Biochemist: The site on this Roadblock/LAMTOR2 domain-containing protein from Cyanophyceae mixes aromatic and aliphatic side chains with polar groups. How does a nanobody cover the greasy parts without stranding the polar ones away from water?

The target sequence is: MIGAAVFDLSGLPKEYFTSTNGATSTTTTWVQTTFQALGLRSLLSSSLQVDGFRHAVIQGEGYSALVVKQSGRYIALLTNQQDIMSLGESFIQWARQFEPAELRANPRFRVT

The starting nanobody is: EVQLVESGGGLVQAGGSLRLSCVASGITLSFKFHAWYRQPPGNERDWVATISTHGTHYADSVKGRFTVSRDNAKNTLYLQMNSLEPEDTATYYCWDFFDDIWGQGTLVTVSS

Here is the predicted structure of the unmutated complex.
């Protein structure tokens, strides 16, 4: 995991966690992509009358993000693992209960 | 320093069993998200199994034969492999999603 972000139910970003790895930071691009994807999802849900949101996977160049709905928010977990979809339902269920506040105590991450 | 070290690989006849170990140092395995992967000779790395706080999940090719488990006291992940087949021949890796760390791998060779 190389990043995480918290979004409100309207899809607005509230809190970002970035790797403190001194070599590279991809801090803003993937969050902007996730924000745009949540906006498009909202439009499609309205137009197609689709019930609920469970999860989404966003695949970019050199990264993947899993977006899940938690109580009262969305979270996105960023990885450079190429085949995140192969991890299956257990990864999604783990992500749905993951607490982003755990990252504040981890020296690999900082709040942006 | 954070490390994962696999062990328990070797040569085994078809129908046999092996137990692989993945010992973690510098981190706690505390039911975070972990996976086993394997890389057959000359092929790409394939997902095998997942363990998290929400249970276990297996690739179809190993379901019913392989079991992933964890020992918190030893900070160790296990992969119990039963009814081994020649197609199971690979280098097996453990992976920690949270810290984005791979072990060096342990070779399993299954002969007819």
């Amino acid at each position: 995991m190389i990043g995480a972000a918290v979004f409100d139910l309207s899809g607005l970003p509230k809190e970002y966690f970035t790797s403190t790895n001194g070599a590279t930071s991809t801090t803003t691009t993937w969050v902007q992509t996730t924000f745009q994807a949540l906006g498009l999802r909202s439009l499609l849900s309205s137009s197609l009358q689709v019930d609920g949101f469970r999860h989404a996977v966003i695949q970019g160049e050199g990264y993947s993000a899993l977006v899940v709905k938690q109580s009262g928010r969305y979270i996105a977990l960023l990885t450079n693992q190429q085949d995140i979809m192969s991890l299956g339902e257990s990864f999604i269920q783990w992500a749905r209960q993951f607490e982003p506040a755990e990252l504040r105590a981890n020296p690999r991450f900082r709040v942006t | 320093e954070v490390q994962l070290v696999e062990s328990g690989g070797g040569l085994v006849q078809a129908g046999g069993s092996l137990r692989l170990s993945c010992v973690a140092s510098g981190i706690t395995l505390s039911f975070k998200f972990h996976a086993w992967y394997r890389q057959p000779p000359g092929n790409e790395r394939d997902w095998v199994a997942t363990i998290s706080t929400h249970g276990t999940h297996y690739a179809d090719s190993v379901k019913g034969r392989f079991t992933v488990s964890r020992d918190n006291a030893k900070n160790t992940l296990y992969l119990q492999m039963n009814s081994l087949e020649p197609e199971d021949t690979a280098t097996y890796y453990c992976w920690d999603f949270f810290d984005d760390i791979w072990g060096q791998g342990t070779l399993v060779t299954v002969s007819s």

Structural biologist: That takes matching both shape and chemistry. All structures and binding outcomes here are computed predictions, not measurements. Numbering runs sequentially along each chain, with no antibody scheme, and each mutant is compared with the parent, the best design so far.

Biochemist: Take p.Phe33Met/p.Thr50Gln. Binder Phe33 in CDR1 rests against target Leu87, Phe91 and Trp94, while Thr50 in CDR2 grazes target Leu87 and Ser90. How does the pair look for binding?

Structural biologist: Poor; predicted binding deteriorates, and the parent stays. No reliable bound arrangement emerges, so contacts cannot explain the loss, and neither mutation can be blamed alone.

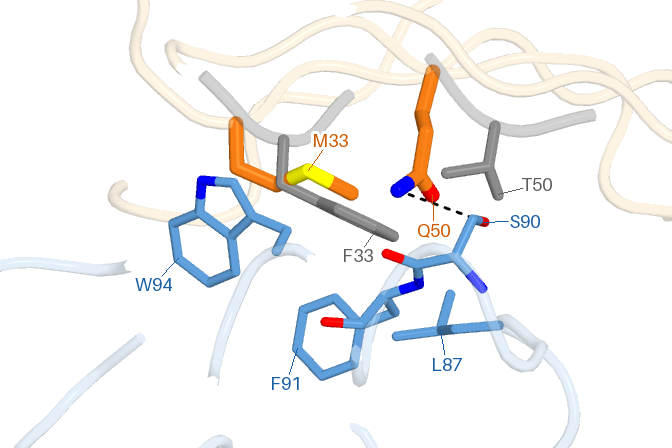
The p.Phe33Met/p.Thr50Gln sites, with old side chains gray, new ones orange, and target Leu87, Ser90, Phe91 and Trp94 blue. Here and below, any dashes link polar atoms that lie close in one sampled model; the text follows the consensus of the predictions, so the two can differ.

Biochemist: What's the verdict on p.Phe33Val alone, replacing that same ring against target Leu87, Phe91 and Trp94?

Structural biologist: Favorable: stronger predicted binding, making this the parent. Valine keeps the contacts with target Phe91 and Trp94. Binder Thr50 now meets target Leu87, and hydrogen bonds form from the binder's Phe31 backbone to target Trp94 and from binder Ser52 to the target's Ser90 backbone. A compact side chain probably lets its neighbors settle closer.

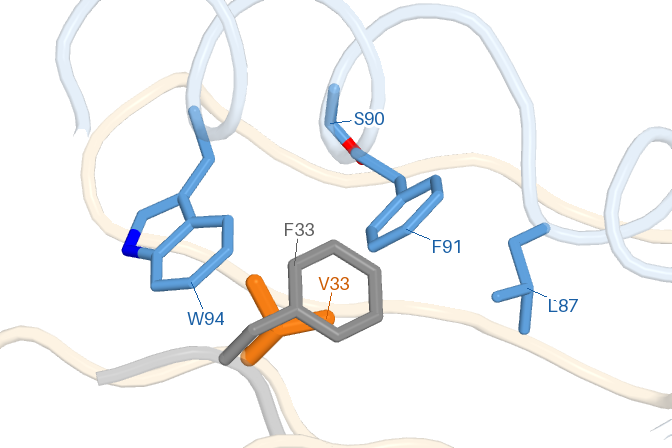
The p.Phe33Val site with target Leu87, Ser90, Phe91 and Trp94.

Biochemist: In CDR3, Phe97 touches target Met1, Leu77, Thr79, Phe91 and Trp94, and shares a backbone-to-backbone hydrogen bond with that methionine. Does p.Phe97Ile retain less affinity than the parent?

Structural biologist: Yes, far less in the prediction, so it is dropped. The mutant cannot be placed on the target with confidence. Isoleucine is hydrophobic too, but presumably lacks the reach and flat face to fill this pocket.

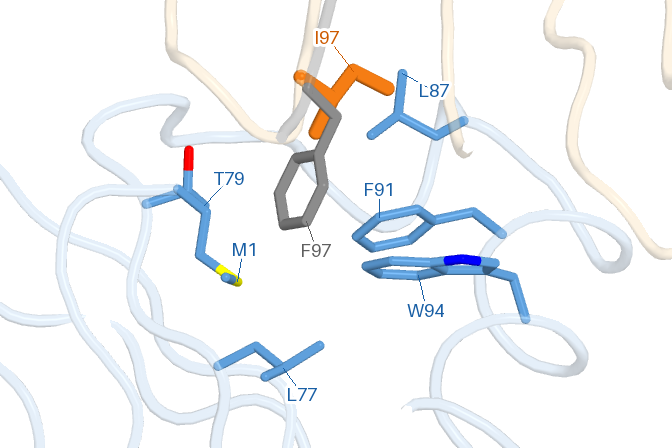
The p.Phe97Ile site with target Met1, Leu77, Thr79, Phe91 and Trp94.

Biochemist: The binder's Phe31 backbone hydrogen-bonds to target Trp94, and His57 in CDR2 lies against target Gly88. Describe the change in affinity with p.Phe31Lys/p.His57Asp.

Structural biologist: Predicted affinity rises, and both mutations carry forward. Lys31 only brushes target Trp94 here. Asp57 sits against target Gly88 and Ser90, hydrogen-bonding to the Glu89 and Ser90 backbone and the Ser90 side chain. A carboxylate suits the exposed amides at the start of a helix, which may explain the gain, though neither mutation is tested alone.

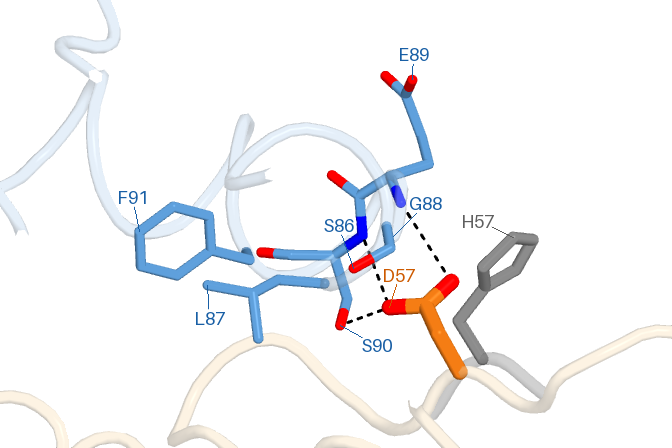
The p.His57Asp site with target Gly88, Glu89 and Ser90.

Biochemist: Asp100 in CDR3 contacts target Ile2 and hydrogen-bonds to target Asn80. How does p.Asp100Asn look?

Structural biologist: Unremarkable, with predicted binding essentially unchanged, so the parent stays. Asparagine preserves both contacts, suggesting that the charge is dispensable, although binder Phe98 loses its backbone hydrogen bond to target Arg108.

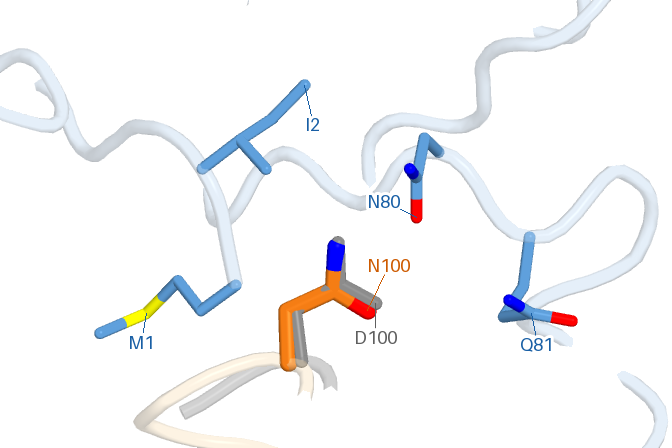
The p.Asp100Asn site with target Met1, Ile2, Asn80 and Gln81.

Biochemist: His54 in CDR2 lies along target Gln93, Trp94 and Gln97. What's the verdict on p.His54Tyr?

Structural biologist: Favorable: modelled binding strengthens, and Tyr54 joins the parent. It touches the same residues, so the contacts offer no clear explanation. Its larger ring may cover this face of the helix more fully.

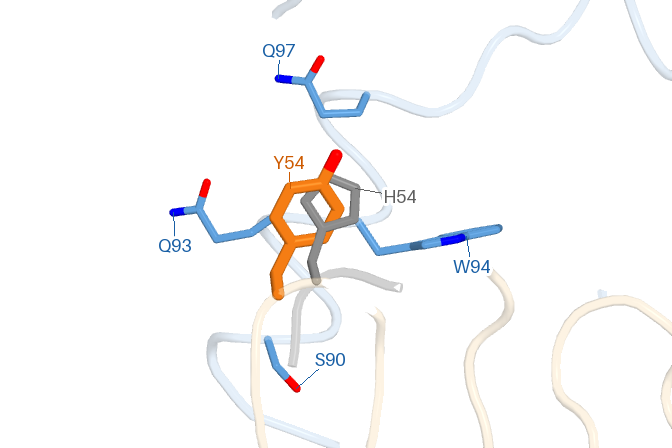
The p.His54Tyr site with target Ser90, Gln93, Trp94 and Gln97.

Biochemist: Binder Phe98 in CDR3 touches target Met1, Leu103 and the target's own Phe98, with a backbone hydrogen bond to target Arg108. Does p.Phe98Ile retain less affinity than the parent?

Structural biologist: No, it is predicted to hold more, and it becomes the parent. Ile98 nestles against target Trp94 and Phe98. Binder Asp99 gains a hydrogen bond to target Asn106 and trades its backbone bond to target Arg108 for packing there. Binder Tyr37 and Asp100 lose their packing against target Leu87 and Ile2, respectively. The smaller side chain may let the loop reseat more favorably overall.

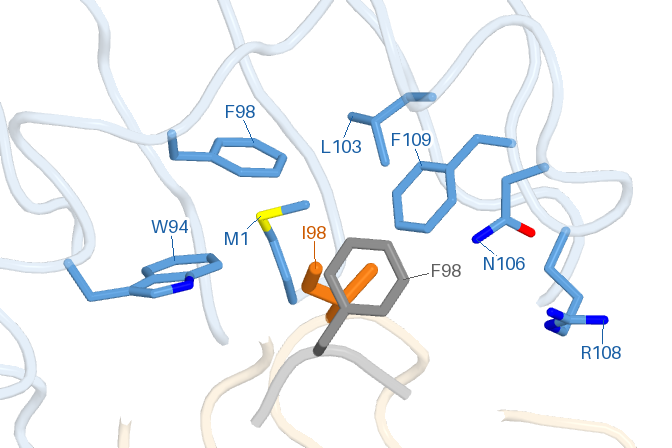
The binder's p.Phe98Ile site with target Met1, Trp94, Phe98, Asn106 and Arg108.

Biochemist: Ser52 in CDR2 hydrogen-bonds to the target's Ser90 backbone and touches target Trp94. What happens to affinity with p.Ser52Leu?

Structural biologist: Predicted affinity falls, so serine stays. Leucine contacts target Ser90, Phe91 and Trp94, and binder Ile101 reaches target Arg108. But binder Thr50 stops packing against target Leu87, and the parent's backbone hydrogen bonds from Lys31 to target Trp94 and from Gly55 to target Ser90 disappear. The added bulk probably pushes these neighbors away.

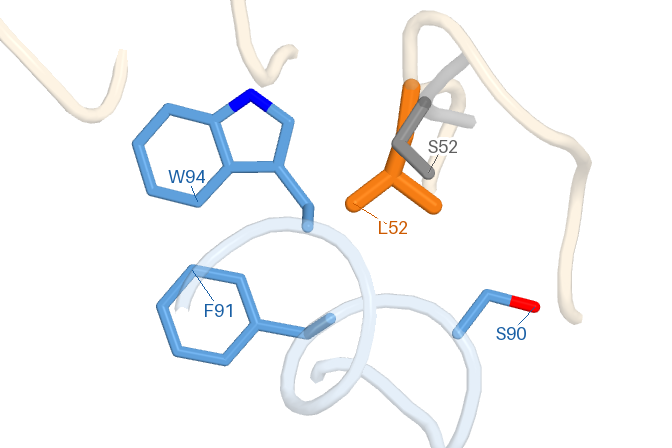
The p.Ser52Leu site with target Ser90, Phe91 and Trp94.

Biochemist: Binder Val33 sits against target Phe91 and Trp94. How does p.Val33Pro look?

Structural biologist: Unremarkable; expected binding is about the same, and valine stays. Proline meets the same rings, while binder Tyr54 picks up target Ser90. Another compact side chain apparently serves equally well.

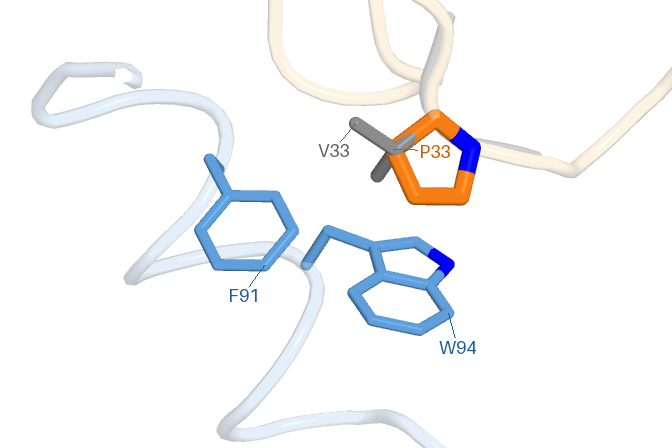
The p.Val33Pro site with target Phe91 and Trp94.

Biochemist: His34 in CDR1 has no consistent contact with the target. What's the verdict on p.His34Asn?

Structural biologist: Indifferent: no real change in predicted binding, and no new parent. Asparagine also makes no lasting contact, which probably explains this, although binder Ile98 now touches target Met1.

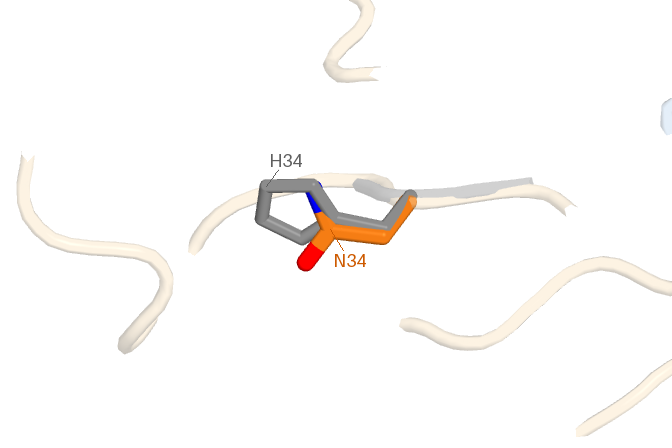
The p.His34Asn site, with no target residue near enough to draw.

Biochemist: Back to binder Ser52, with its bond to the target's Ser90 backbone and its contact with target Trp94. Does p.Ser52Thr retain less affinity?

Structural biologist: No, computed affinity is about the same, and the parent stands. Threonine keeps both interactions and also leans on target Ser90. There seems to be room for an extra methyl group, but little reward.

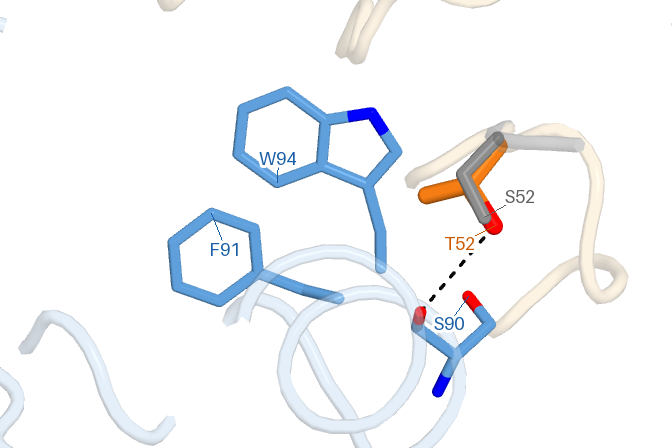
The p.Ser52Thr site with target Ser90, Phe91 and Trp94.

Biochemist: In the current parent, Asp100 only skims target Met1, Ile2 and Asn80. Describe the effect of p.Asp100Asn in this setting.

Structural biologist: Predicted affinity holds steady, so aspartate remains. Asparagine hydrogen-bonds to target Asn80, but that may merely replace a bond to water.

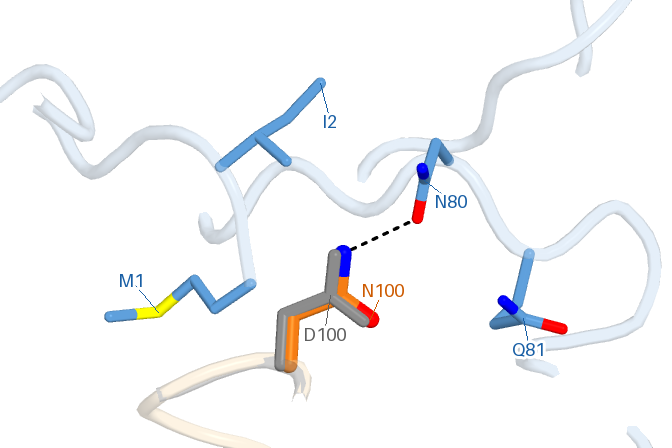
The p.Asp100Asn site with target Met1, Ile2, Asn80 and Gln81.

Biochemist: How does p.Val33Thr look, putting a hydroxyl where the binder's valine meets target Phe91 and Trp94?

Structural biologist: Neutral, with modelled binding much the same and valine retained. Threonine has a similar branched shape and keeps both contacts, so size seems to matter more here than strict hydrophobicity.

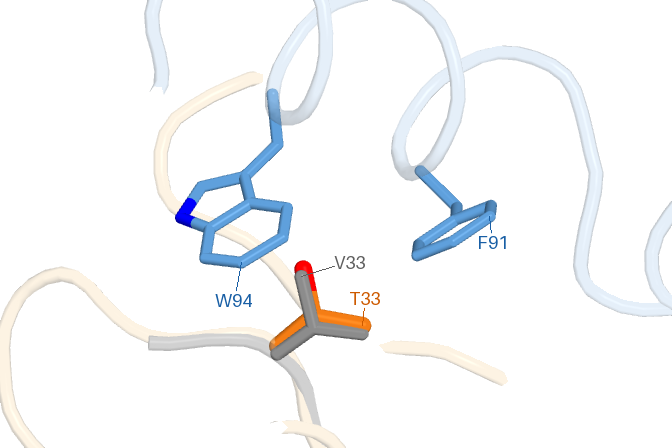
The p.Val33Thr site with target Phe91 and Trp94.

Biochemist: Ile27 in CDR1 makes glancing contact with target Arg108. What's the verdict on p.Ile27Val?

Structural biologist: Indifferent: predicted binding hardly moves, and the parent stays. Valine's contact is just as marginal, so the missing carbon probably contributes little.

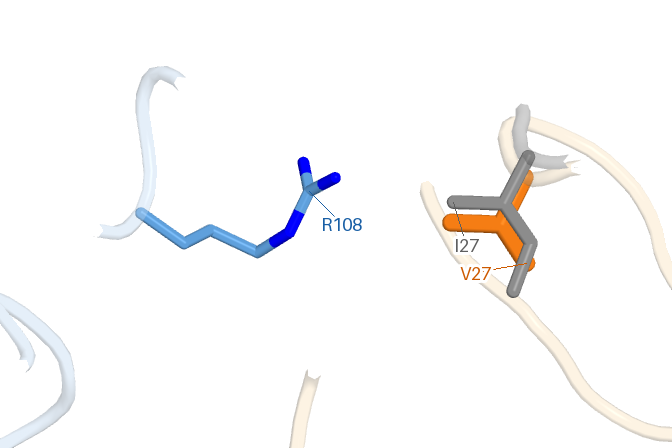
The p.Ile27Val site with target Arg108.

Biochemist: Thr56 in CDR2 just brushes target Ser90. Does p.Thr56Gln retain less affinity than the parent?

Structural biologist: No, it is expected to retain about the same, and it is not carried forward. Binder Tyr54 gains contact with target Ser90, but glutamine still only grazes that serine. Its extra length apparently finds no partner.

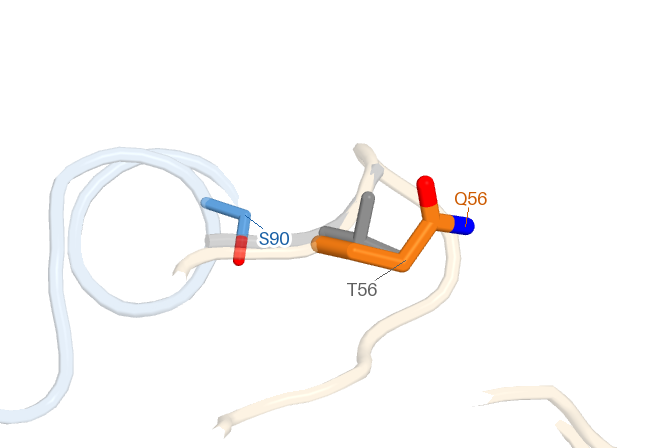
The p.Thr56Gln site with target Ser90.

Biochemist: Describe the effect of p.Asp100Ser, shortening the binder side chain that lightly touches target Met1, Ile2 and Asn80.

Structural biologist: Predicted affinity holds steady, leaving the parent in place. Serine hydrogen-bonds to the target's Met1 backbone, while binder Val2 meets target Arg108 and binder Ile98 meets target Met1. This position seems tolerant of small polar residues, and extra contacts need not bring a gain.

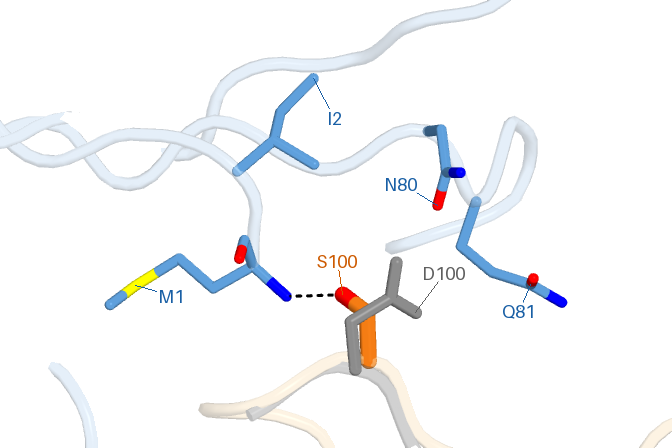
The p.Asp100Ser site with target Met1, Ile2, Asn80 and Gln81.

Biochemist: With p.Ser52Val, the binder loses the hydroxyl that bonds to the target's Ser90 backbone, beside target Trp94. How does that look?

Structural biologist: Unremarkable, with predicted binding about level; serine stays. Valine rests against target Ser90 and Trp94. The hydroxyl's bond is gone, as are binder Gly55's bond to target Ser90 and binder Tyr54's contact with target Gln97. Since these losses are tolerated, leucine's trouble at this position is more likely its size.

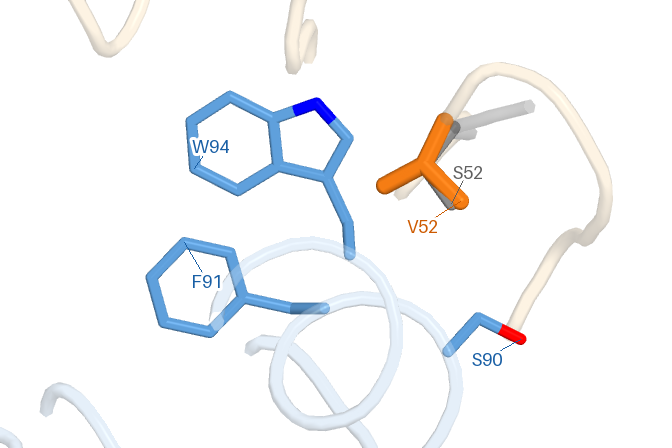
The p.Ser52Val site with target Ser90, Phe91 and Trp94.

Biochemist: Binder Thr56 skims target Ser90, and binder Ile98 lies against target Trp94 and Phe98. What's the verdict on p.Thr56Val/p.Ile98Val?

Structural biologist: Indifferent: no real change in computed binding, so neither is kept. Val56 still scarcely reaches target Ser90, and Val98 keeps target Trp94 but loses target Phe98. That contact may be dispensable, though the mutations could offset each other.

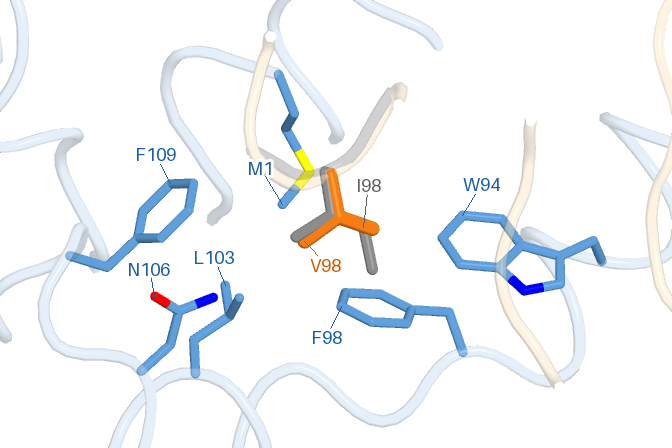
The binder's p.Ile98Val site with target Met1, Trp94, Phe98 and Leu103.

Biochemist: Binder Thr50 touches target Leu87 and hydrogen-bonds to its backbone, while the binder's Gly55 backbone bonds to target Ser90. Does p.Thr50Ala/p.Gly55Asp retain less affinity?

Structural biologist: Yes, it is predicted to retain less, and the parent stands. Ala50 still touches target Leu87, but both hydrogen bonds vanish. Asp55 only grazes target Ser90, which binder Ser52 now leans on. Losing the threonine hydroxyl or glycine's backbone freedom could be responsible; the pair does not separate them.

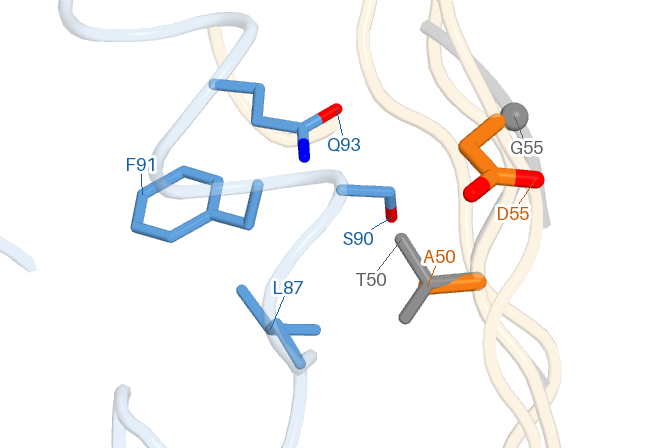
The p.Thr50Ala/p.Gly55Asp sites with target Leu87, Ser90, Phe91 and Gln93.

Biochemist: Which design comes out best overall?

Structural biologist: The one carrying p.Phe31Lys/p.Phe33Val/p.His54Tyr/p.His57Asp/p.Phe98Ile. Its predicted binding is far better than the starting nanobody's, and its interface is modelled with confidence.

Its sequence is: EVQLVESGGGLVQAGGSLRLSCVASGITLSKKVHAWYRQPPGNERDWVATISTYGTDYADSVKGRFTVSRDNAKNTLYLQMNSLEPEDTATYYCWDFIDDIWGQGTLVTVSS

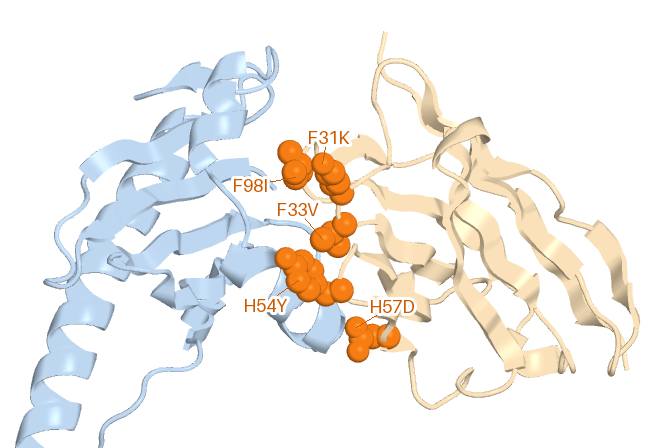
The whole final complex, with the target pale blue, the binder pale orange, and side chains that differ from the start as orange spheres.

Biochemist: So what does this target want from a binder?

Structural biologist: The predictions favor closely fitted hydrophobic cover around target Phe91 and Trp94. On the binder, that means phenylalanine at 97, a compact residue such as valine, proline or threonine at 33, tyrosine at 54, and a branched aliphatic residue such as isoleucine at 98. Binder Trp47 and Trp95 cover target Leu87, and binder Asp99 forms a salt bridge with target Arg108, though no mutant tests those positions.

Along target Leu87 to Ser90, the predictions favor hydrogen-bonding partners in CDR2: Thr50, the Gly55 backbone and Asp57, all supported only by paired mutations. Binder positions 27, 34, 56 and 100 appear tolerant of the changes tried. What the predictions disfavor in the binder is trading the ring at 97 for isoleucine, putting leucine's bulk at 52, and the pairs p.Phe33Met/p.Thr50Gln and p.Thr50Ala/p.Gly55Asp.